# Minibinder variants against a GrpB family protein

The surface covered on the target, a GrpB family protein from Pseudomonadota, spanned several helices, part of a sheet and the surrounding loops, with nonpolar patches lying among charged side chains. The binder was a three-helix minibinder of 75 residues.

Target sequence: MALTSKICAYENHWPAAFSAERARIVQGFGDELMAVHHVGSTAVPGLAAKPEIDLLLVVVEHRDEAARNAFMATLGYVRGSNLSPGHHFYRRDVEGVRTHKVHVCICGHEQIGRMLVFRDLLRQDSDLRQQYQDLKLALEADNRGGIGEYLAQKAPFIDAVMARQG

Starting binder: MSSRRRERQLREIDREAERWREKYRNYEGPYESPEDEESFYQFMKSFLEARLDEDPDGDPARLLSNAALFLLLMD

Predicted complex (target, then binder):
Amino acid sequence: MALTSKICAYENHWPAAFSAERARIVQGFGDELMAVHHVGSTAVPGLAAKPEIDLLLVVVEHRDEAARNAFMATLGYVRGSNLSPGHHFYRRDVEGVRTHKVHVCICGHEQIGRMLVFRDLLRQDSDLRQQYQDLKLALEADNRGGIGEYLAQKAPFIDAVMARQG
Amino acid sequence: MSSRRRERQLREIDREAERWREKYRNYEGPYESPEDEESFYQFMKSFLEARLDEDPDGDPARLLSNAALFLLLMD
Repeated sequence: MALTSKICAYENHWPAAFSAERARIVQGFGDELMAVHHVGSTAVPGLAAKPEIDLLLVVVEHRDEAARNAFMATLGYVRGSNLSPGHHFYRRDVEGVRTHKVHVCICGHEQIGRMLVFRDLLRQDSDLRQQYQDLKLALEADNRGGIGEYLAQKAPFIDAVMARQG
Repeated sequence: MSSRRRERQLREIDREAERWREKYRNYEGPYESPEDEESFYQFMKSFLEARLDEDPDGDPARLLSNAALFLLLMD
């Protein structure tokens, strides 16, 4: 099974797309919202990526989730299962195509650091960025087993990069 | 004794993968397609096996949760 989205060359409008969506999303949060970050491959200039904007919101606490889910639904988001304790997830699809992913993490959640560190490493190190891009493109071109095979082949690279930060 | 420890690890991996499969069945998370459920299930099991080979005292629930989230987010 091929992936549903295709990797494309980096598009200069992705930072503006993030900023526009940030402005919509923050209207549903109060003073619990500490930060909003652009994460994932679209947050790395020059890196080919699926055109899916990833946003990371950091909150001091998760408040009224029913009200938050209803607000996010007015923006076109569907609430997914929690990815781990304190890490909530929403997705937005337009005509069956994923366009945005929103992560809401409680302050201090370990995934906050992981997302930001990997993003920052790719922003700072052009050789690493090129290696990651080449890997993703090769895996997409050769993928016959669907998302599971893609992730299994990508995982060793990510693990090696993150272990060097230990 | 390492083969008995391995058998216990494999049972824990199966239980954790089943918990994730049940979660996934009701959830279209960062995955691209729900028809990939079986493919993702097999990924979770293989990933946990590899991580437990590297850290035999690791907690499968923690290892899968952290690794799966990170891998899906960095797509």

All structures were computed, and the effect of each replacement was inferred from the predicted interface rather than measured. Each candidate was made from and compared with the parent sequence, the best design up to that point.

## 1. E35→L

In the E35→L candidate, the predicted interaction with the target was weakened. E35, in the binder's second helix, had only grazed target M1, and the leucine version could not be placed reliably. So faint a contact did not explain the loss.

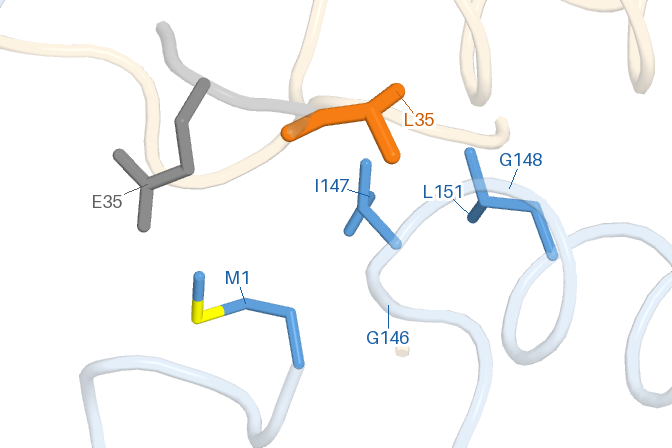
E35→L laid onto the parent's pose, with the old side chain gray, the new one orange and target residues, including M1, I147 and L151, blue. In every panel, a dashed line is a polar contact in that particular model; some don't hold up in repeat predictions, and the text doesn't count them.

## 2. D75→Q

For D75→Q, the computed strength of binding shrank. The binder's last residue, D75, had rested against target K50 and formed salt bridges with K50 and K154. Glutamine gave no dependable pose, probably because a neutral amide could not replace a carboxylate between two lysines.

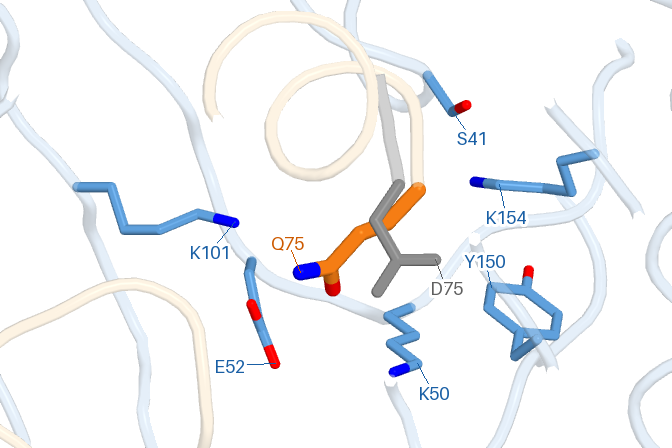
D75→Q with target residues including K50, Y150 and K154.

## 3. Y31→W + D36→M

The Y31→W + D36→M candidate was expected to bind more weakly than the parent sequence. Binder Y31, in a loop, had just brushed target R98, while D36 in the second helix lay against target I147. The new complex was uncertain, and the effect of the larger ring could not be separated from that of losing the aspartate.

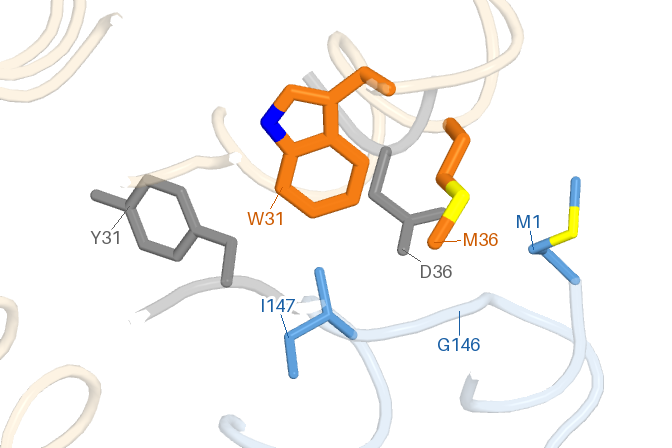
Y31→W + D36→M laid onto the parent's pose, with target M1, G146 and I147.

## 4. F43→T + L71→Y

With F43→T + L71→Y, the modelled interaction was weakened. Both binder residues had covered one target helix: F43 reached G148, L151 and A152 from the second helix, and L71 reached L151 and A155 from the third. No trustworthy arrangement emerged. Threonine may have left this nonpolar patch uncovered, or tyrosine may have crowded it.

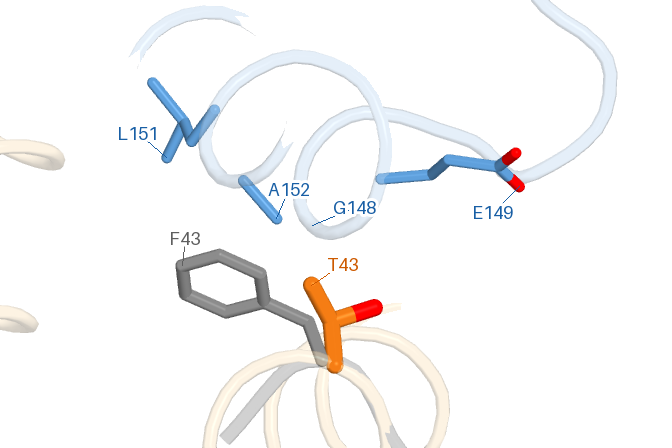
F43→T with target G148, E149, L151 and A152.

## 5. L71→S

For L71→S, the predicted strength of binding fell. The candidate had no settled position on the target. A small, polar serine presumably could not reproduce the leucine's hydrophobic packing against target L151 and A155.

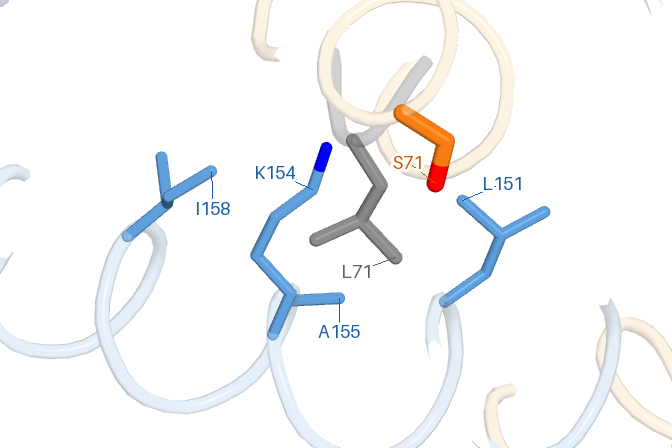
L71→S with target L151, K154, A155 and I158.

## 6. F43→Q

Compared with the parent sequence, F43→Q was expected to hold the target more weakly. Its placement was unreliable, but the flat phenyl ring had probably suited the shallow surface of target G148, L151 and A152 better than a flexible amide did. The earlier threonine candidate was consistent with that reading. The starting binder remained the parent sequence.

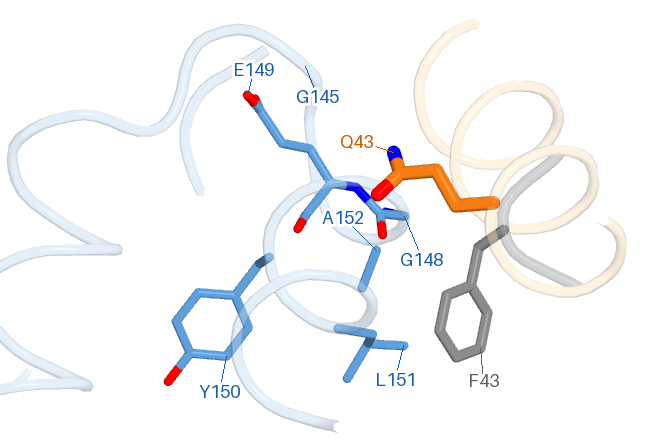
F43→Q laid onto the parent's pose, with target residues including G148, L151 and A152.

## 7. M74→H

In the M74→H candidate, the predicted interaction was greatly strengthened. M74, in the binder's tail, had leaned on target F118 and hydrogen-bonded through its backbone to Y132. Histidine made only light contact with target Y132, K136 and K154.

Elsewhere, binder Y24 gained packing against target I147, binder Y27 reached target K101, and the backbone of binder N26 bonded to target R91. Binder S39 lost its hydrogen bond to the backbone of target G145. The histidine's own contacts did not explain the gain, which may have reflected a different seating of the whole binder. H74 was carried forward.

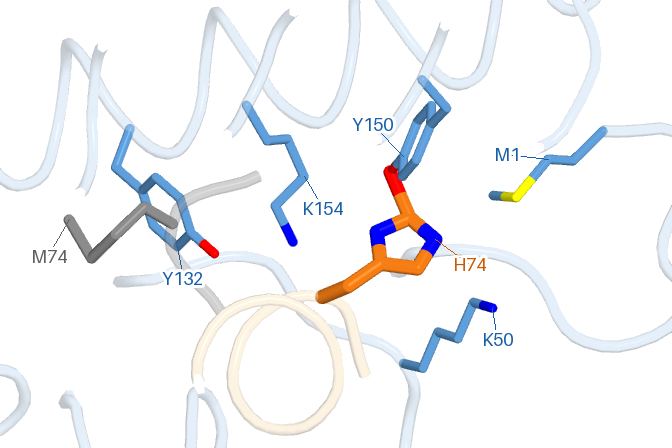
M74→H, with the old binder laid onto the new pose and target residues including Y132, Y150 and K154.

## 8. R62→K

For R62→K, the computed strength of binding dropped sharply. R62, in the binder's third helix, had formed a salt bridge with target E110. Lysine kept the charge yet yielded no convincing complex, suggesting that arginine's longer reach or its forked hydrogen-bonding group mattered.

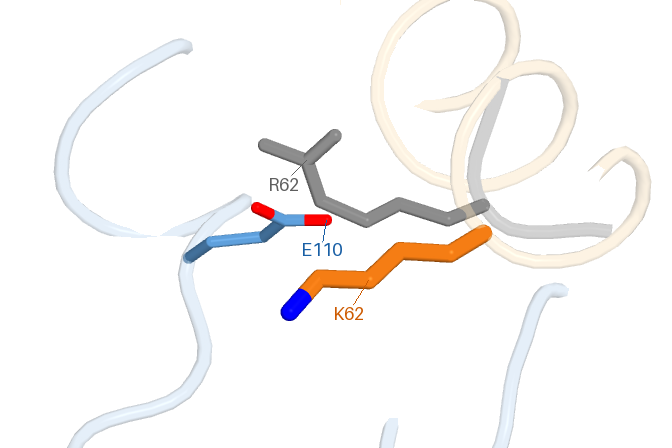
R62→K laid onto the parent's pose, with target E110.

## 9. Y27→S + G58→S

The Y27→S + G58→S candidate was expected to bind far more weakly than the parent sequence. Y27, in the binder's first helix, had nestled among target L83, F89, K101 and H103, with a backbone hydrogen bond to R98. Binder G58, in a loop, had no lasting target contact. The binding mode became unclear. Loss of the aromatic ring was the likelier cause, although replacing glycine could also have strained the loop.

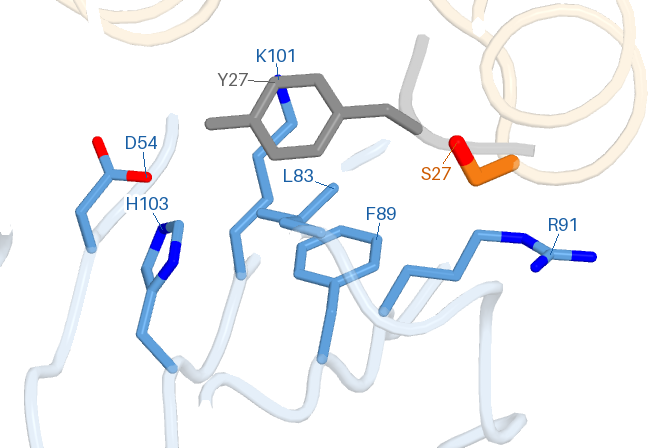
Y27→S laid onto the parent's pose, with target residues including L83, F89, K101 and H103.

## 10. D36→L + L72→F

With D36→L + L72→F, the modelled interaction was severely weakened. Binder D36 had lain against target I147, whereas L72, in the third helix, had made no consistent contact. The candidate could not be positioned with confidence. A hydrophobic residue at position 36 had again accompanied a loss, but in neither case was it tested alone.

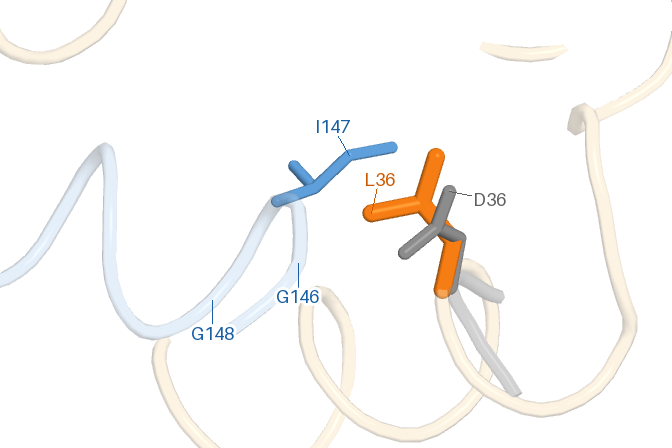
D36→L laid onto the parent's pose, with target G146, I147 and G148.

## 11. N26→D

For N26→D, the predicted strength of binding grew. N26, in the binder's first helix, had engaged target R91 only through its backbone. Aspartate kept that bond and added a salt bridge to R91, plus hydrogen bonds to the side chain and backbone of target S81. Binder S65 also gained a bond to the backbone of target L83.

Placing a negative charge beside the arginine, with almost no change in shape, plausibly accounted for the improvement. D26 joined H74 in the parent sequence.

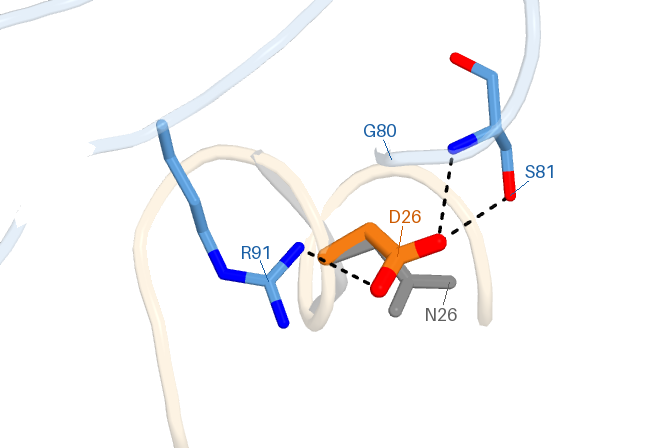
N26→D with target G80, S81 and R91.

## 12. L69→T

The L69→T candidate was expected to bind about as tightly as the parent sequence. L69, in the binder's third helix, had sat against target L83, H87, Q111 and M115, while threonine only skimmed L83 and H87. Binder S65 lost its bond to target L83, and the backbone of binder H74 switched its bond from target S41 to K154. The leucine's full packing thus seemed dispensable, but with no gain the replacement was not kept.

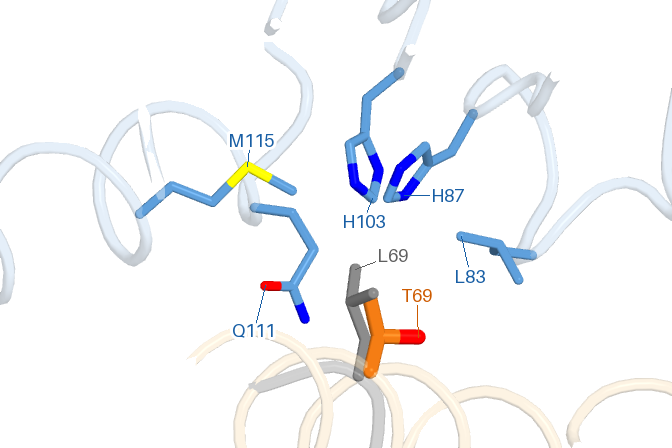
L69→T with target residues including L83, H87, Q111 and M115.

## 13. L69→F

In the L69→F candidate, the predicted interaction was greatly weakened. No well-defined complex was obtained. Since the smaller threonine had been tolerated, the space bounded by target L83, H87, Q111 and M115 was probably too tight for a rigid phenyl ring.

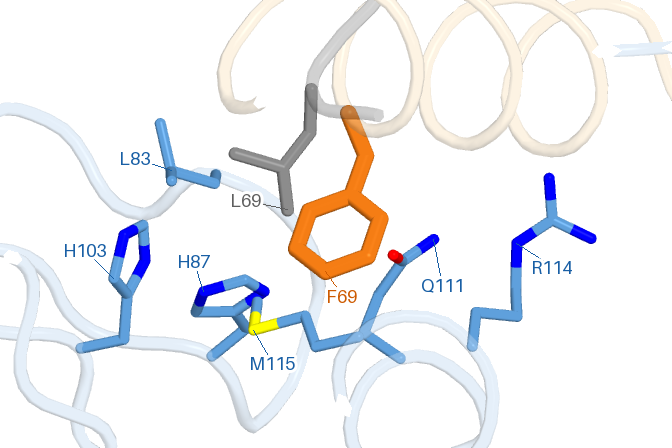
L69→F laid onto the parent's pose, with target residues including L83, H87, Q111 and M115.

## 14. S65→N + L73→F

For S65→N + L73→F, the computed strength of binding shrank substantially. In the binder's third helix, S65 had hydrogen-bonded to the backbone of target L83, and L73 had fitted among target G40, D54, H103 and M115. The candidate's pose was unresolved. Phenylalanine may have overfilled that recess, but a contribution from the asparagine could not be excluded.

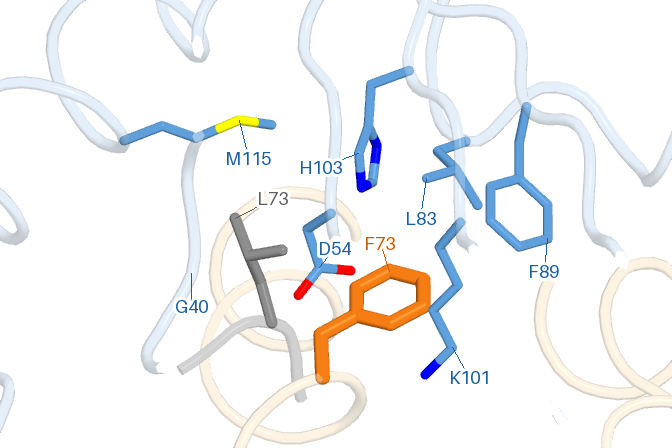
L73→F laid onto the parent's pose, with target residues including G40, D54, H103 and M115.

## 15. L73→A

Compared with the parent sequence, L73→A was expected to bind far more weakly. It found no reliable seat on the target. Alanine's methyl group was presumably too short to fill the space between target G40, D54, H103 and M115, so position 73 seemed to depend on side-chain volume more than position 69 did.

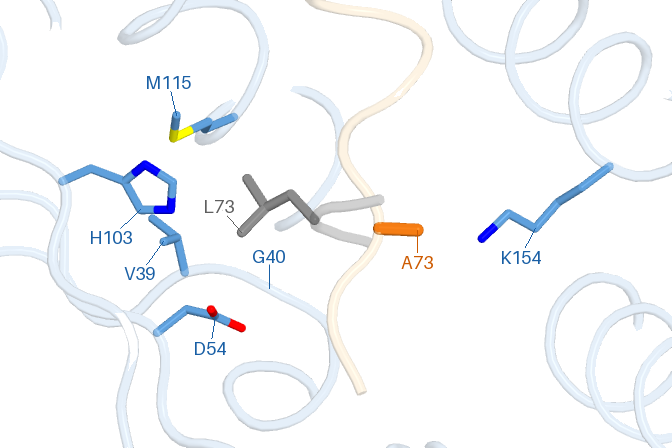
L73→A laid onto the parent's pose, with target residues including G40, D54, H103 and M115.

## 16. F70→L + H74→Y

With F70→L + H74→Y, the modelled interaction was greatly strengthened. In the binder's third helix, L70 kept the phenylalanine's contacts with target R114, F118, I158 and M162 and added M115. In the D26 parent, binder H74 had rested on target F118 and Y132, with backbone hydrogen bonds to S41 and Y132. Tyrosine retained these, extended its packing to target G40, S41 and R119, and hydrogen-bonded to the backbones of G40 and M115.

Binder D26 and L71 gained packing against target G80 and K154, respectively, and binder N66 traded packing on target E110 for a backbone bond to R114. The bonds from D26 to the target S81 side chain and from binder S65 to target L83 were lost. Tyrosine's larger ring and anchoring hydroxyl offered the most evident explanation, but the smaller L70 might have made room for it, and neither replacement was tested alone. Both were kept.

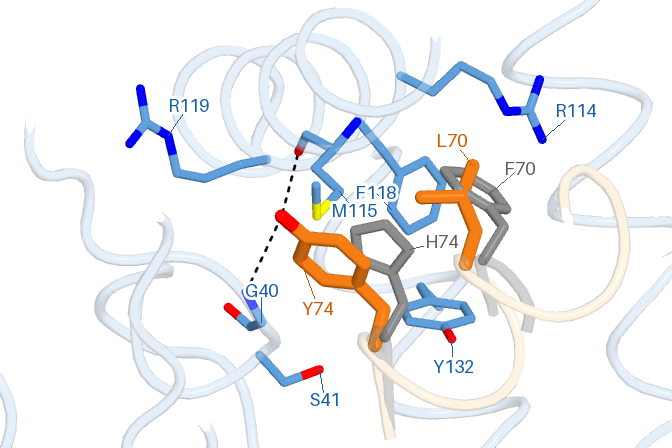
F70→L + H74→Y with target residues including G40, M115, F118 and Y132.

## The highest-ranked sequence

Candidate 16 was the best overall. It differed from the start by N26→D + F70→L + M74→Y, had a confidently modelled interface and was predicted to bind far better.

Final binder: MSSRRRERQLREIDREAERWREKYRDYEGPYESPEDEESFYQFMKSFLEARLDEDPDGDPARLLSNAALLLLLYD

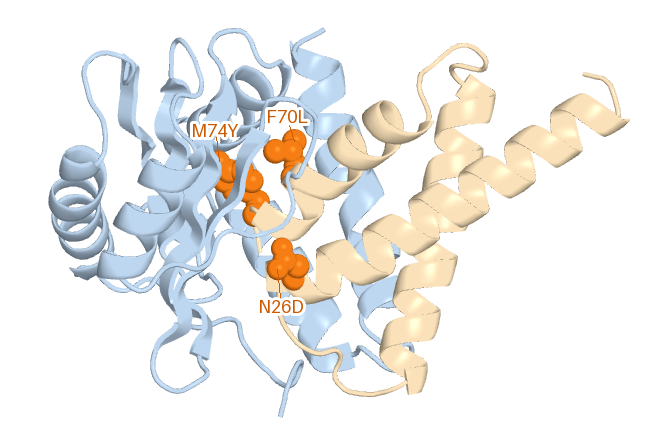
The whole final complex, with the target pale blue, the binder pale orange and the side chains that differ from the start as orange spheres.

## What the predictions favored

The predictions favored a close fit along the binder's third helix and tail: leucines at 71 and 73, leucine at 70 paired with tyrosine at 74 around target M115 and F118, and aspartate at 75 near target K50 and K154. Elsewhere they favored aspartate at 26 facing target R91, arginine at 62 facing target E110, and phenylalanine at 43 over target G148, L151 and A152. Binder Y27 and D36 also looked worth keeping, although they were replaced only in pairs with other residues.

The predictions argued against removing the charge at 75, using lysine at 62 or leucine at 35, putting polar side chains at 43 or 71, and cutting 73 back to alanine. Position 69 accepted a smaller residue but not phenylalanine, and candidates with aromatic rings at 71, 72 or 73 also ranked lower, though each carried a second replacement.